# Mutations in a minibinder against a DUF4279 domain-containing protein

The target was a DUF4279 domain-containing protein from Alphaproteobacteria.

Target sequence: MAGIGRTVLTLRFFGEDLHPAELTRLLGSEPTKSELKGDVRPSGHVAKAGSWRLSVEDRAPGDLECQIRNLFAGLTADVGTWTALSSRYRGDLFCGLFMQQGNEGLDLEPETLAMIGNRGLRLAVDIYDPGDDEP

Starting binder sequence: PIVVKVKSVQKLLAIVRKLAKRTGLELFEEYTPEVAIFLLYNEKGEEAAEVYYDKKEKIVTFYSFETEDLESATPEQIAEAFIEAAKEAGVEV

A model of the two together, with the target as the first chain:
Amino acid sequence: MAGIGRTVLTLRFFGEDLHPAELTRLLGSEPTKSELKGDVRPSGHVAKAGSWRLSVEDRAPGDLECQIRNLFAGLTADVGTWTALSSRYRGDLFCGLFMQQGNEGLDLEPETLAMIGNRGLRLAVDIYDPGDDEP
Amino acid sequence: PIVVKVKSVQKLLAIVRKLAKRTGLELFEEYTPEVAIFLLYNEKGEEAAEVYYDKKEKIVTFYSFETEDLESATPEQIAEAFIEAAKEAGVEV
């Protein structure tokens, strides 16, 4: 089966009272990016909530299954920690699906789906069509 | 800021990747259902540029900033690199 042309994966937590250092300690990894509520970028954009983001290396060709397993392998295995965080904050796996052709497929194993659900995480999927030069 | 229309996220990403490569800046990608945001950082960890994309309106807002790293590209050089990459991709600037 032809897979997705490129996949990106980011674990995300959001919350008004989110303190990134707490998530770093509990999850066991430094974030790729984090913000406190009220943080201002040079552009003038103001963070409306605290956030903690951890991206893994994107894949081309796509391999979301591998990316999810690698992400979780680098973080705490303690499900209680995950469910406590996900009850306090909005947690998701952001999946960016960058298609190279008009019809491409994605398949996740039942074990991988269970890993996501057991941690209280949403699966947030954005699908991007091929560029102008793609048939 | 520079404001242009770009038809898709994938077209914009190609432009921003050229920008990052040509300026030596590190690219970070952030996505929500409504927007795509591309942040470009210098080697000292300072935000040198930001690209904000409204997915519905297909409008890009580009910012470049002064930083303390005098060895990296200036805001004007970064903006010129963005304009060139956009023109190569067929974007009207």

All structures and binding outcomes described here were computed rather than measured.

## K7F and E47L

The variant carrying K7F and E47L, both in binder loops, was a poorer predicted binder than the starting design. K7 had only grazed the target's D132, whereas F7 lay against E134 and P135 at the target's C-terminus. L47 kept the glutamate's contact with target P42, but the binder's E30 lost its salt bridge to target R41. The new contacts at the tail may have been worth less than that charge pair.

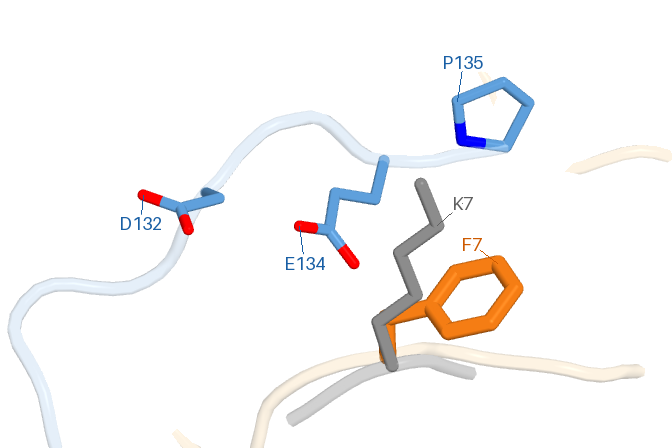
K7F beside target D132, E134 and P135, with the old side chain in gray, the new one in orange and target residues in blue. Only one of the repeated predictions is pictured each time, with dashes for its possible hydrogen bonds; the text goes by what most predictions agree on, which may be fewer bonds.

## F28Y and E29M

Combining F28Y and E29M in the binder's second strand gave a poorer predicted binder than the starting design. Tyrosine rested on target T32 as phenylalanine had. E29, however, had formed a salt bridge with target R6, and the uncharged methionine found no lasting partner. That loss was the likelier cause, although the mutations were not separated.

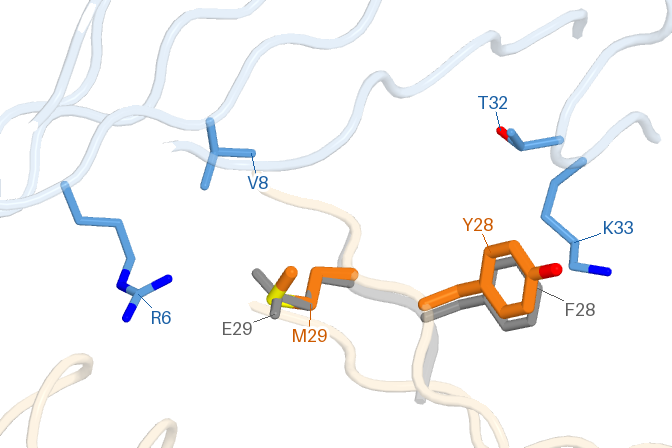
F28Y and E29M with target R6, V8, T32 and K33.

## P33V

On its own, P33V made the starting design a poorer predicted binder. Proline and valine at this loop position both only brushed the target's D126, so the contacts did not explain the decline.

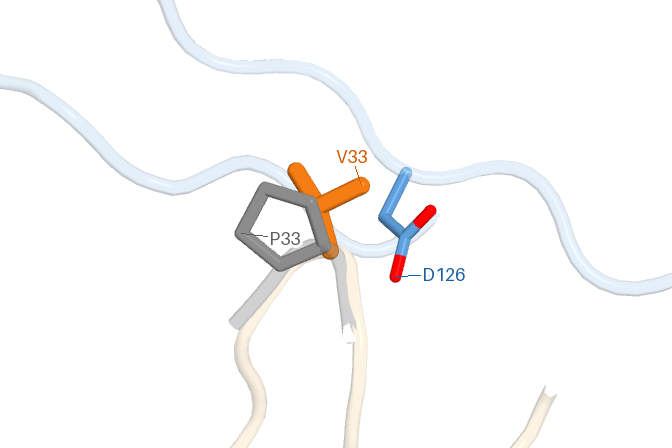
P33V near target D126.

## F28R and E50Y

With F28R in the second strand and E50Y in the fourth, the design became a far poorer predicted binder, and it could not be placed reliably on the target. In the starting design, F28 had lain against target T32, while E50 had made a salt bridge to target R41 and a hydrogen bond to S43. Together the mutations added positive charge and removed negative charge near the target's K33 and R41, plausibly an unfavorable shift.

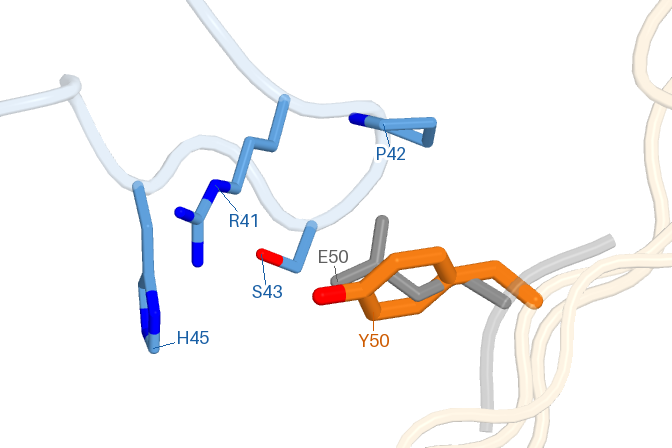
E50Y with target R41, P42, S43 and H45.

## L13W and T32N

L13W in the first helix and T32N in the loop after the second strand produced a better predicted binder than the starting design. L13 had scarcely reached the target's R6 and F98, but the larger tryptophan packed against R6. An indole ring offers a broad, electron-rich face that suits arginine, which may account for the gain. N32 made only glancing contact with target R12 and D126, much as threonine had with D126.

The binder's R17 also lost both its unfavorable proximity to target R6 and its salt bridge to D58, and binder E29 came near the like-charged D58. This variant became the working design.

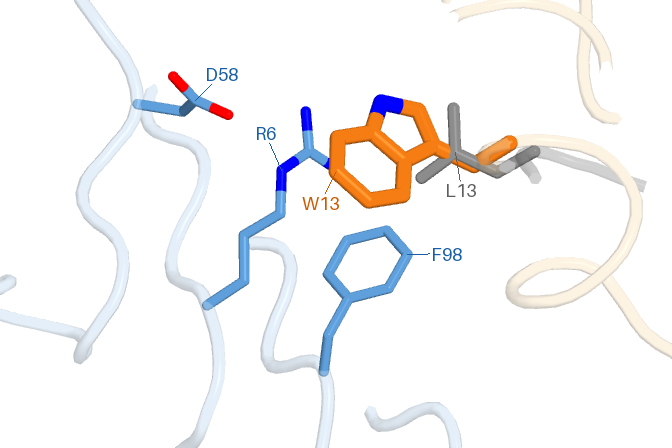
L13W with target R6, D58 and F98.

## W13Q and E47W

A far poorer predicted binder than the working design resulted from W13Q together with E47W. Q13 touched target F98 in place of R6, and the loop tryptophan at 47 extended the old contact with target P42 to K33 and R41. Meanwhile binder R17 returned to target R6 and D58, E29 lost its salt bridge to R6, and Y31 no longer packed against target Y128. The added surface at 47 apparently could not offset these disturbances, though either mutation may have contributed to them.

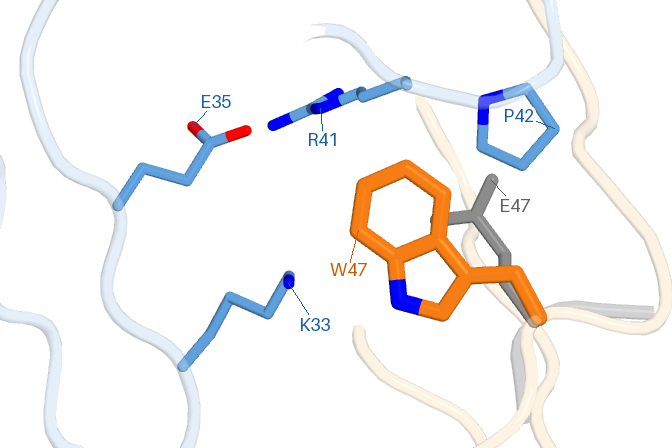
E47W with target K33, E35, R41 and P42.

## P33F and Y41E

The variant with P33F and Y41E was a better predicted binder than the working design. P33 had held no persistent contact, whereas F33 reached from its loop to the target's F94, A124 and D126, where an aromatic ring could cover exposed nonpolar surface. In the third strand, E41 replaced the tyrosine's packing on target K33 with a salt bridge.

The binder's N32 gained hydrogen bonds to target R12 and R53, and Y31 gained contact with target V8 while losing its backbone hydrogen bond to R12. Either mutation could have supplied the benefit, and both were carried into the new working design.

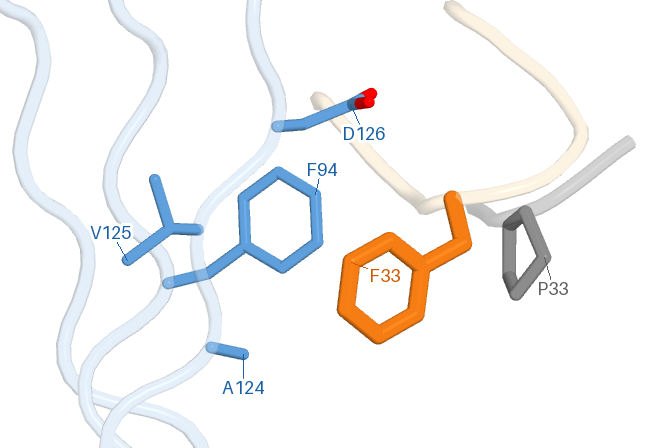
P33F with target F94, A124, V125 and D126.

## S8E and F33R

Introducing S8E and F33R, both in loops, left a far poorer predicted binder. R33 gave up the phenylalanine's packing on target F94, A124 and D126 and sat near the positively charged R90. Serine 8 had made no regular contact, while E8 touched target G131 and approached the negatively charged D132. Each mutation thus brought like charges together, a probable penalty. Also lost were the hydrogen bonds from binder Q10 to the target's Y128 backbone and from binder N32 to target R12, along with the salt bridge between binder E29 and target R6.

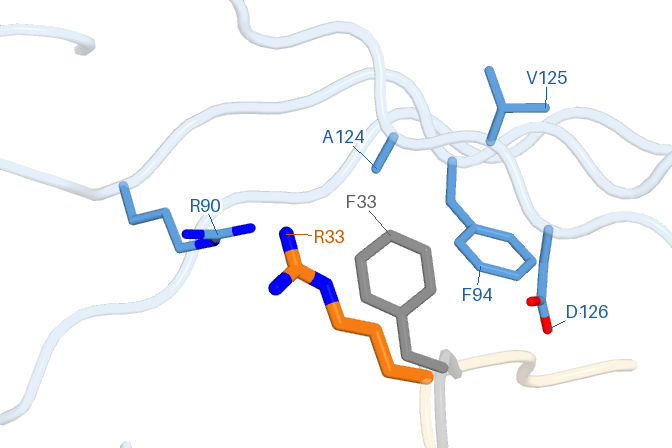
F33R with target R90, F94, A124, V125 and D126.

## I37V

The I37V variant was about as good a predicted binder as the working design and was not kept. Both side chains, in the third strand, lay at the very edge of contact with target R41, so removing a methyl group changed little.

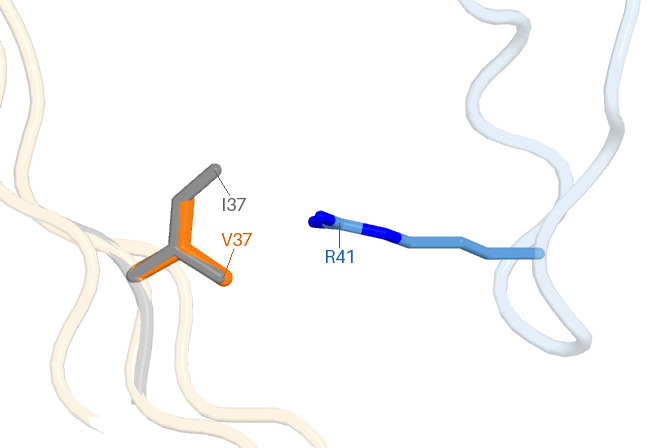
I37V near target R41.

## E84K

E84K gave neither a better nor a poorer predicted binder, and the working design kept its glutamate. This position in the second helix made no sustained contact with the target in either form, which probably explains why reversing its charge was tolerated.

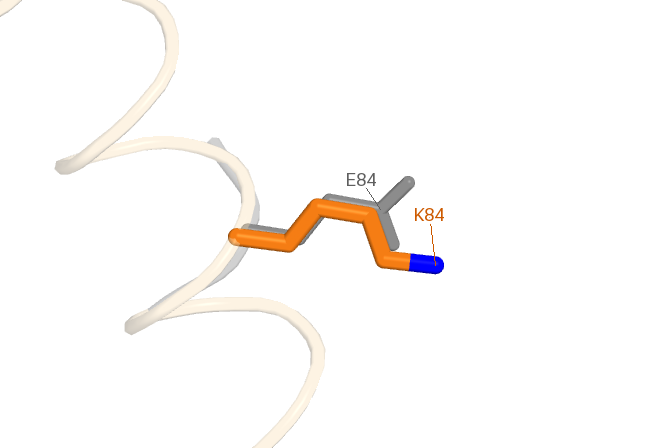
E84K, with no target residue close enough to be drawn.

## K11G

With K11G in the first helix, the design remained a comparable predicted binder. The lysine had only skimmed target D133 in the working design, and glycine had no stable contact, while binder K7 picked up one with target E134. The lysine seemed to contribute little, but the mutation was not adopted.

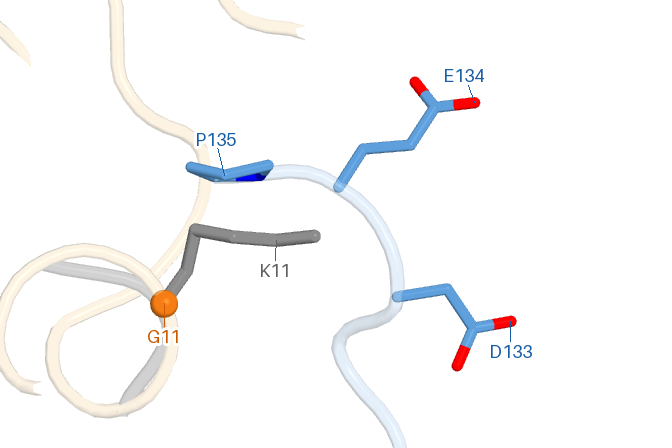
K11G with target D133, E134 and P135.

## E50A and F65Q

E50A and F65Q, in the fourth and fifth strands, yielded a predicted binder on a par with the working design, which stayed unchanged. Alanine removed the hydrogen bonds from E50 to target S43 and H45. Q65 retained contact with target P42 but not with S43. At target R41, binder Y52 gained a hydrogen bond as L39 lost its packing. The contacts around this target loop therefore appeared dispensable or replaceable.

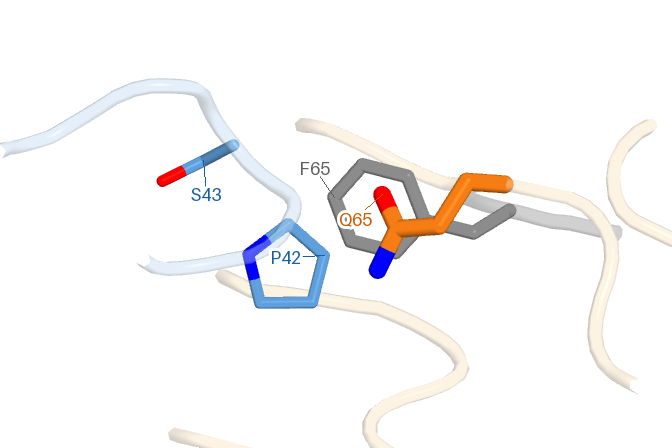
F65Q with target P42 and S43.

## S8E and L39F

Paired with L39F in the third strand, S8E gave a far poorer predicted binder. F39 lay against target R41 just as leucine had, but binder F28 lost its hold on target T32 and K33. E8 again touched target G131, this time near the like-charged D133, and binder Q10 again lost its hydrogen bond to the target's Y128 backbone. The recurrence suggested that glutamate was unsuited to the target's acidic tail, although S8E was never tried alone.

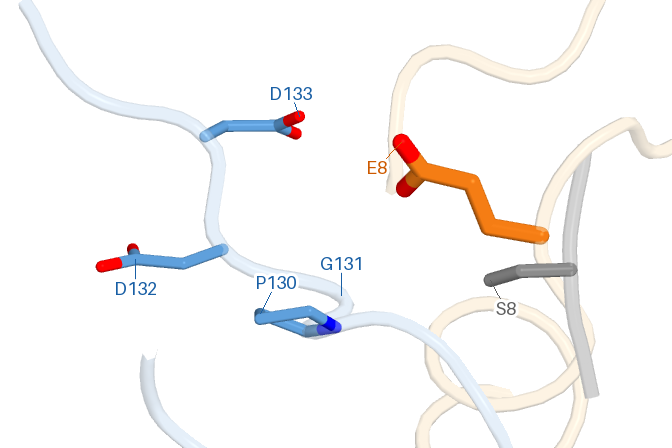
S8E with target P130, G131, D132 and D133.

## F38Y

The single mutation F38Y in the third strand made a better predicted binder than the working design. Neither ring had a steady contact with the target, so the effect was presumably indirect. Binder Q10 gained packing on target D129 and W13 on target F98, while N32 lost its hydrogen bond to target R53 and E29 again neared target D58. The hydroxyl may have adjusted how the first helix sat, but the contacts did not establish this. The variant became the working design.

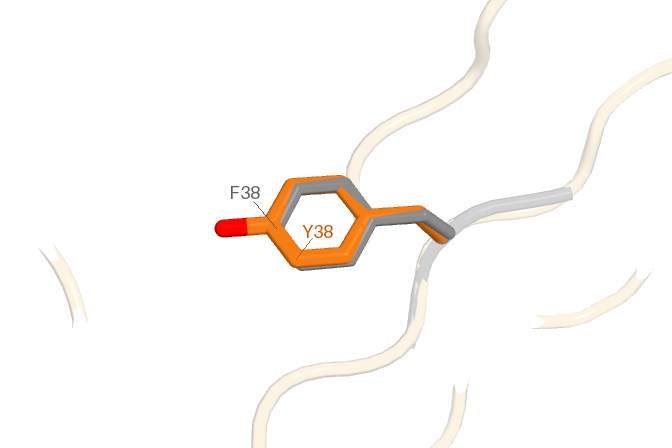
F38Y, with no target residue near enough to be shown.

## E30N and F65K

E30N and F65K together made the working design a poorer predicted binder. From the second strand, E30 had formed salt bridges with the target's R41 and R53. Asparagine still packed on R53 and hydrogen bonded to it, but had no charge to offer. K65 kept contact with target P42 and lost S43. New salt bridges from binder E47 to target K33 and from E50 to target R41 did not make up the difference. Since F65Q had been tolerated alongside E50A, the likelier causes were the lost charge at 30 or the added positive charge at 65.

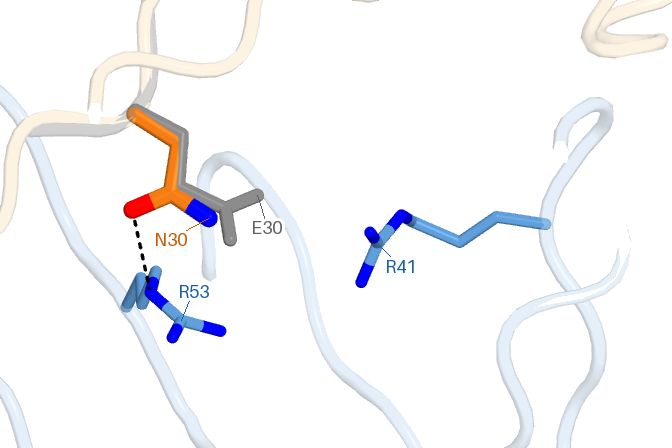
E30N with target R41 and R53.

## Y31K and F33S

The variant with Y31K and F33S was a far poorer predicted binder, with no dependable binding pose. In the working design, Y31 had nestled against the target's V8, F94, F98 and Y128 and made a backbone hydrogen bond to R12, while F33 had covered F94, A124 and D126. Replacing both rings with a charged side chain and a small polar one probably removed the nonpolar center of the interface.

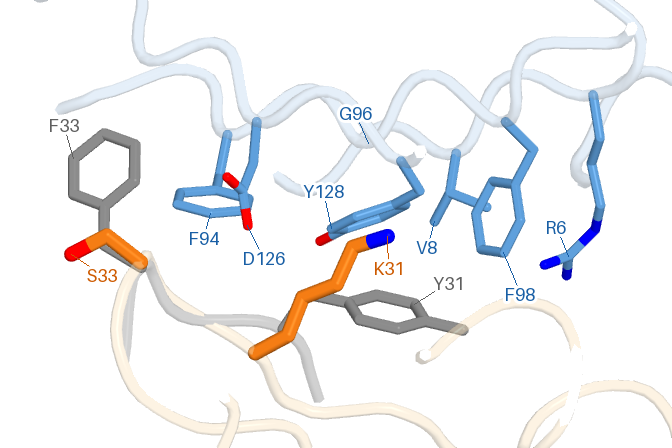
Y31K and F33S laid onto the earlier design's pose, with target R6, V8, F94, G96, F98, D126 and Y128.

## V9Y and Y31W

V9Y in the first helix and Y31W in the second strand led to a far poorer predicted binder. W31 kept the tyrosine's partners, and Y9 kept the valine's packing on target F98 and Y128 while adding a hydrogen bond to R6. However, binder Q10 lost its contact with F98 and its hydrogen bonds to the target's M99 and Y128 backbone, and binder E30 came near the like-charged target E35. Enlarging both residues may have crowded the shared patch and displaced Q10.

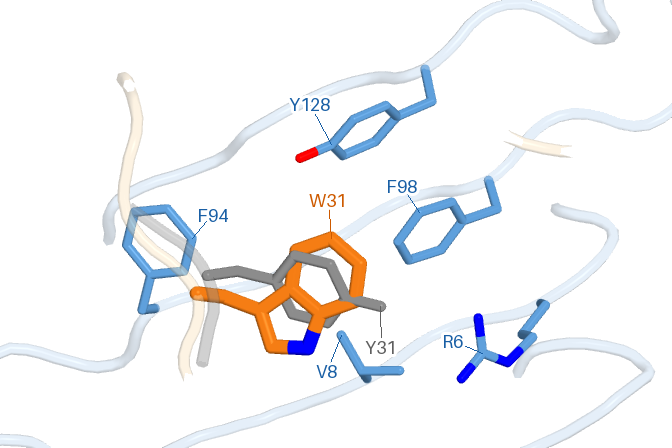
Y31W with target R6, V8, F94, F98 and Y128.

## The final design

The best design carried L13W, T32N, P33F, F38Y and Y41E. It was a far better predicted binder than the starting design, and its interface was modelled with confidence.

Final binder sequence: PIVVKVKSVQKLWAIVRKLAKRTGLELFEEYNFEVAIYLLENEKGEEAAEVYYDKKEKIVTFYSFETEDLESATPEQIAEAFIEAAKEAGVEV

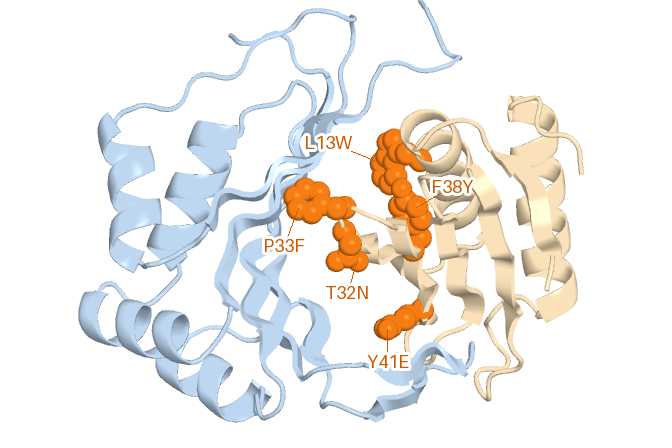
The final complex, with the target in pale blue, the binder in pale orange and the side chains that differ from the start as orange spheres.

## What this target wants from a binder

The predictions favored a nonpolar center of well-fitted side chains. Binder Y31 and F33 covered the target's strand surface around V8, F94, F98, A124 and Y128, with the compact V9 alongside and W13 against target R6 and F98. At the edges of this patch, binder Q10 hydrogen bonded to the target backbone at M99, Y128 and D129, and N32 to target R12. Tyrosine was preferred to phenylalanine at binder position 38, even without direct contact.

Around this center, the predictions favored acidic side chains facing the target's basic residues: E29 for R6, E30 for R41 and R53, and E41 for K33. Binder positions 11, 37 and 84 tolerated the substitutions tried, as did 50 and 65 when changed together to alanine and glutamine.

The patterns to avoid, mostly inferred from paired mutations, were glutamate at binder position 8 beside the target's acidic tail, added positive charge near its basic residues, loss of charge at 29 or 30, loss of the rings at 13, 31 or 33, and extra bulk at 9 and 31 together.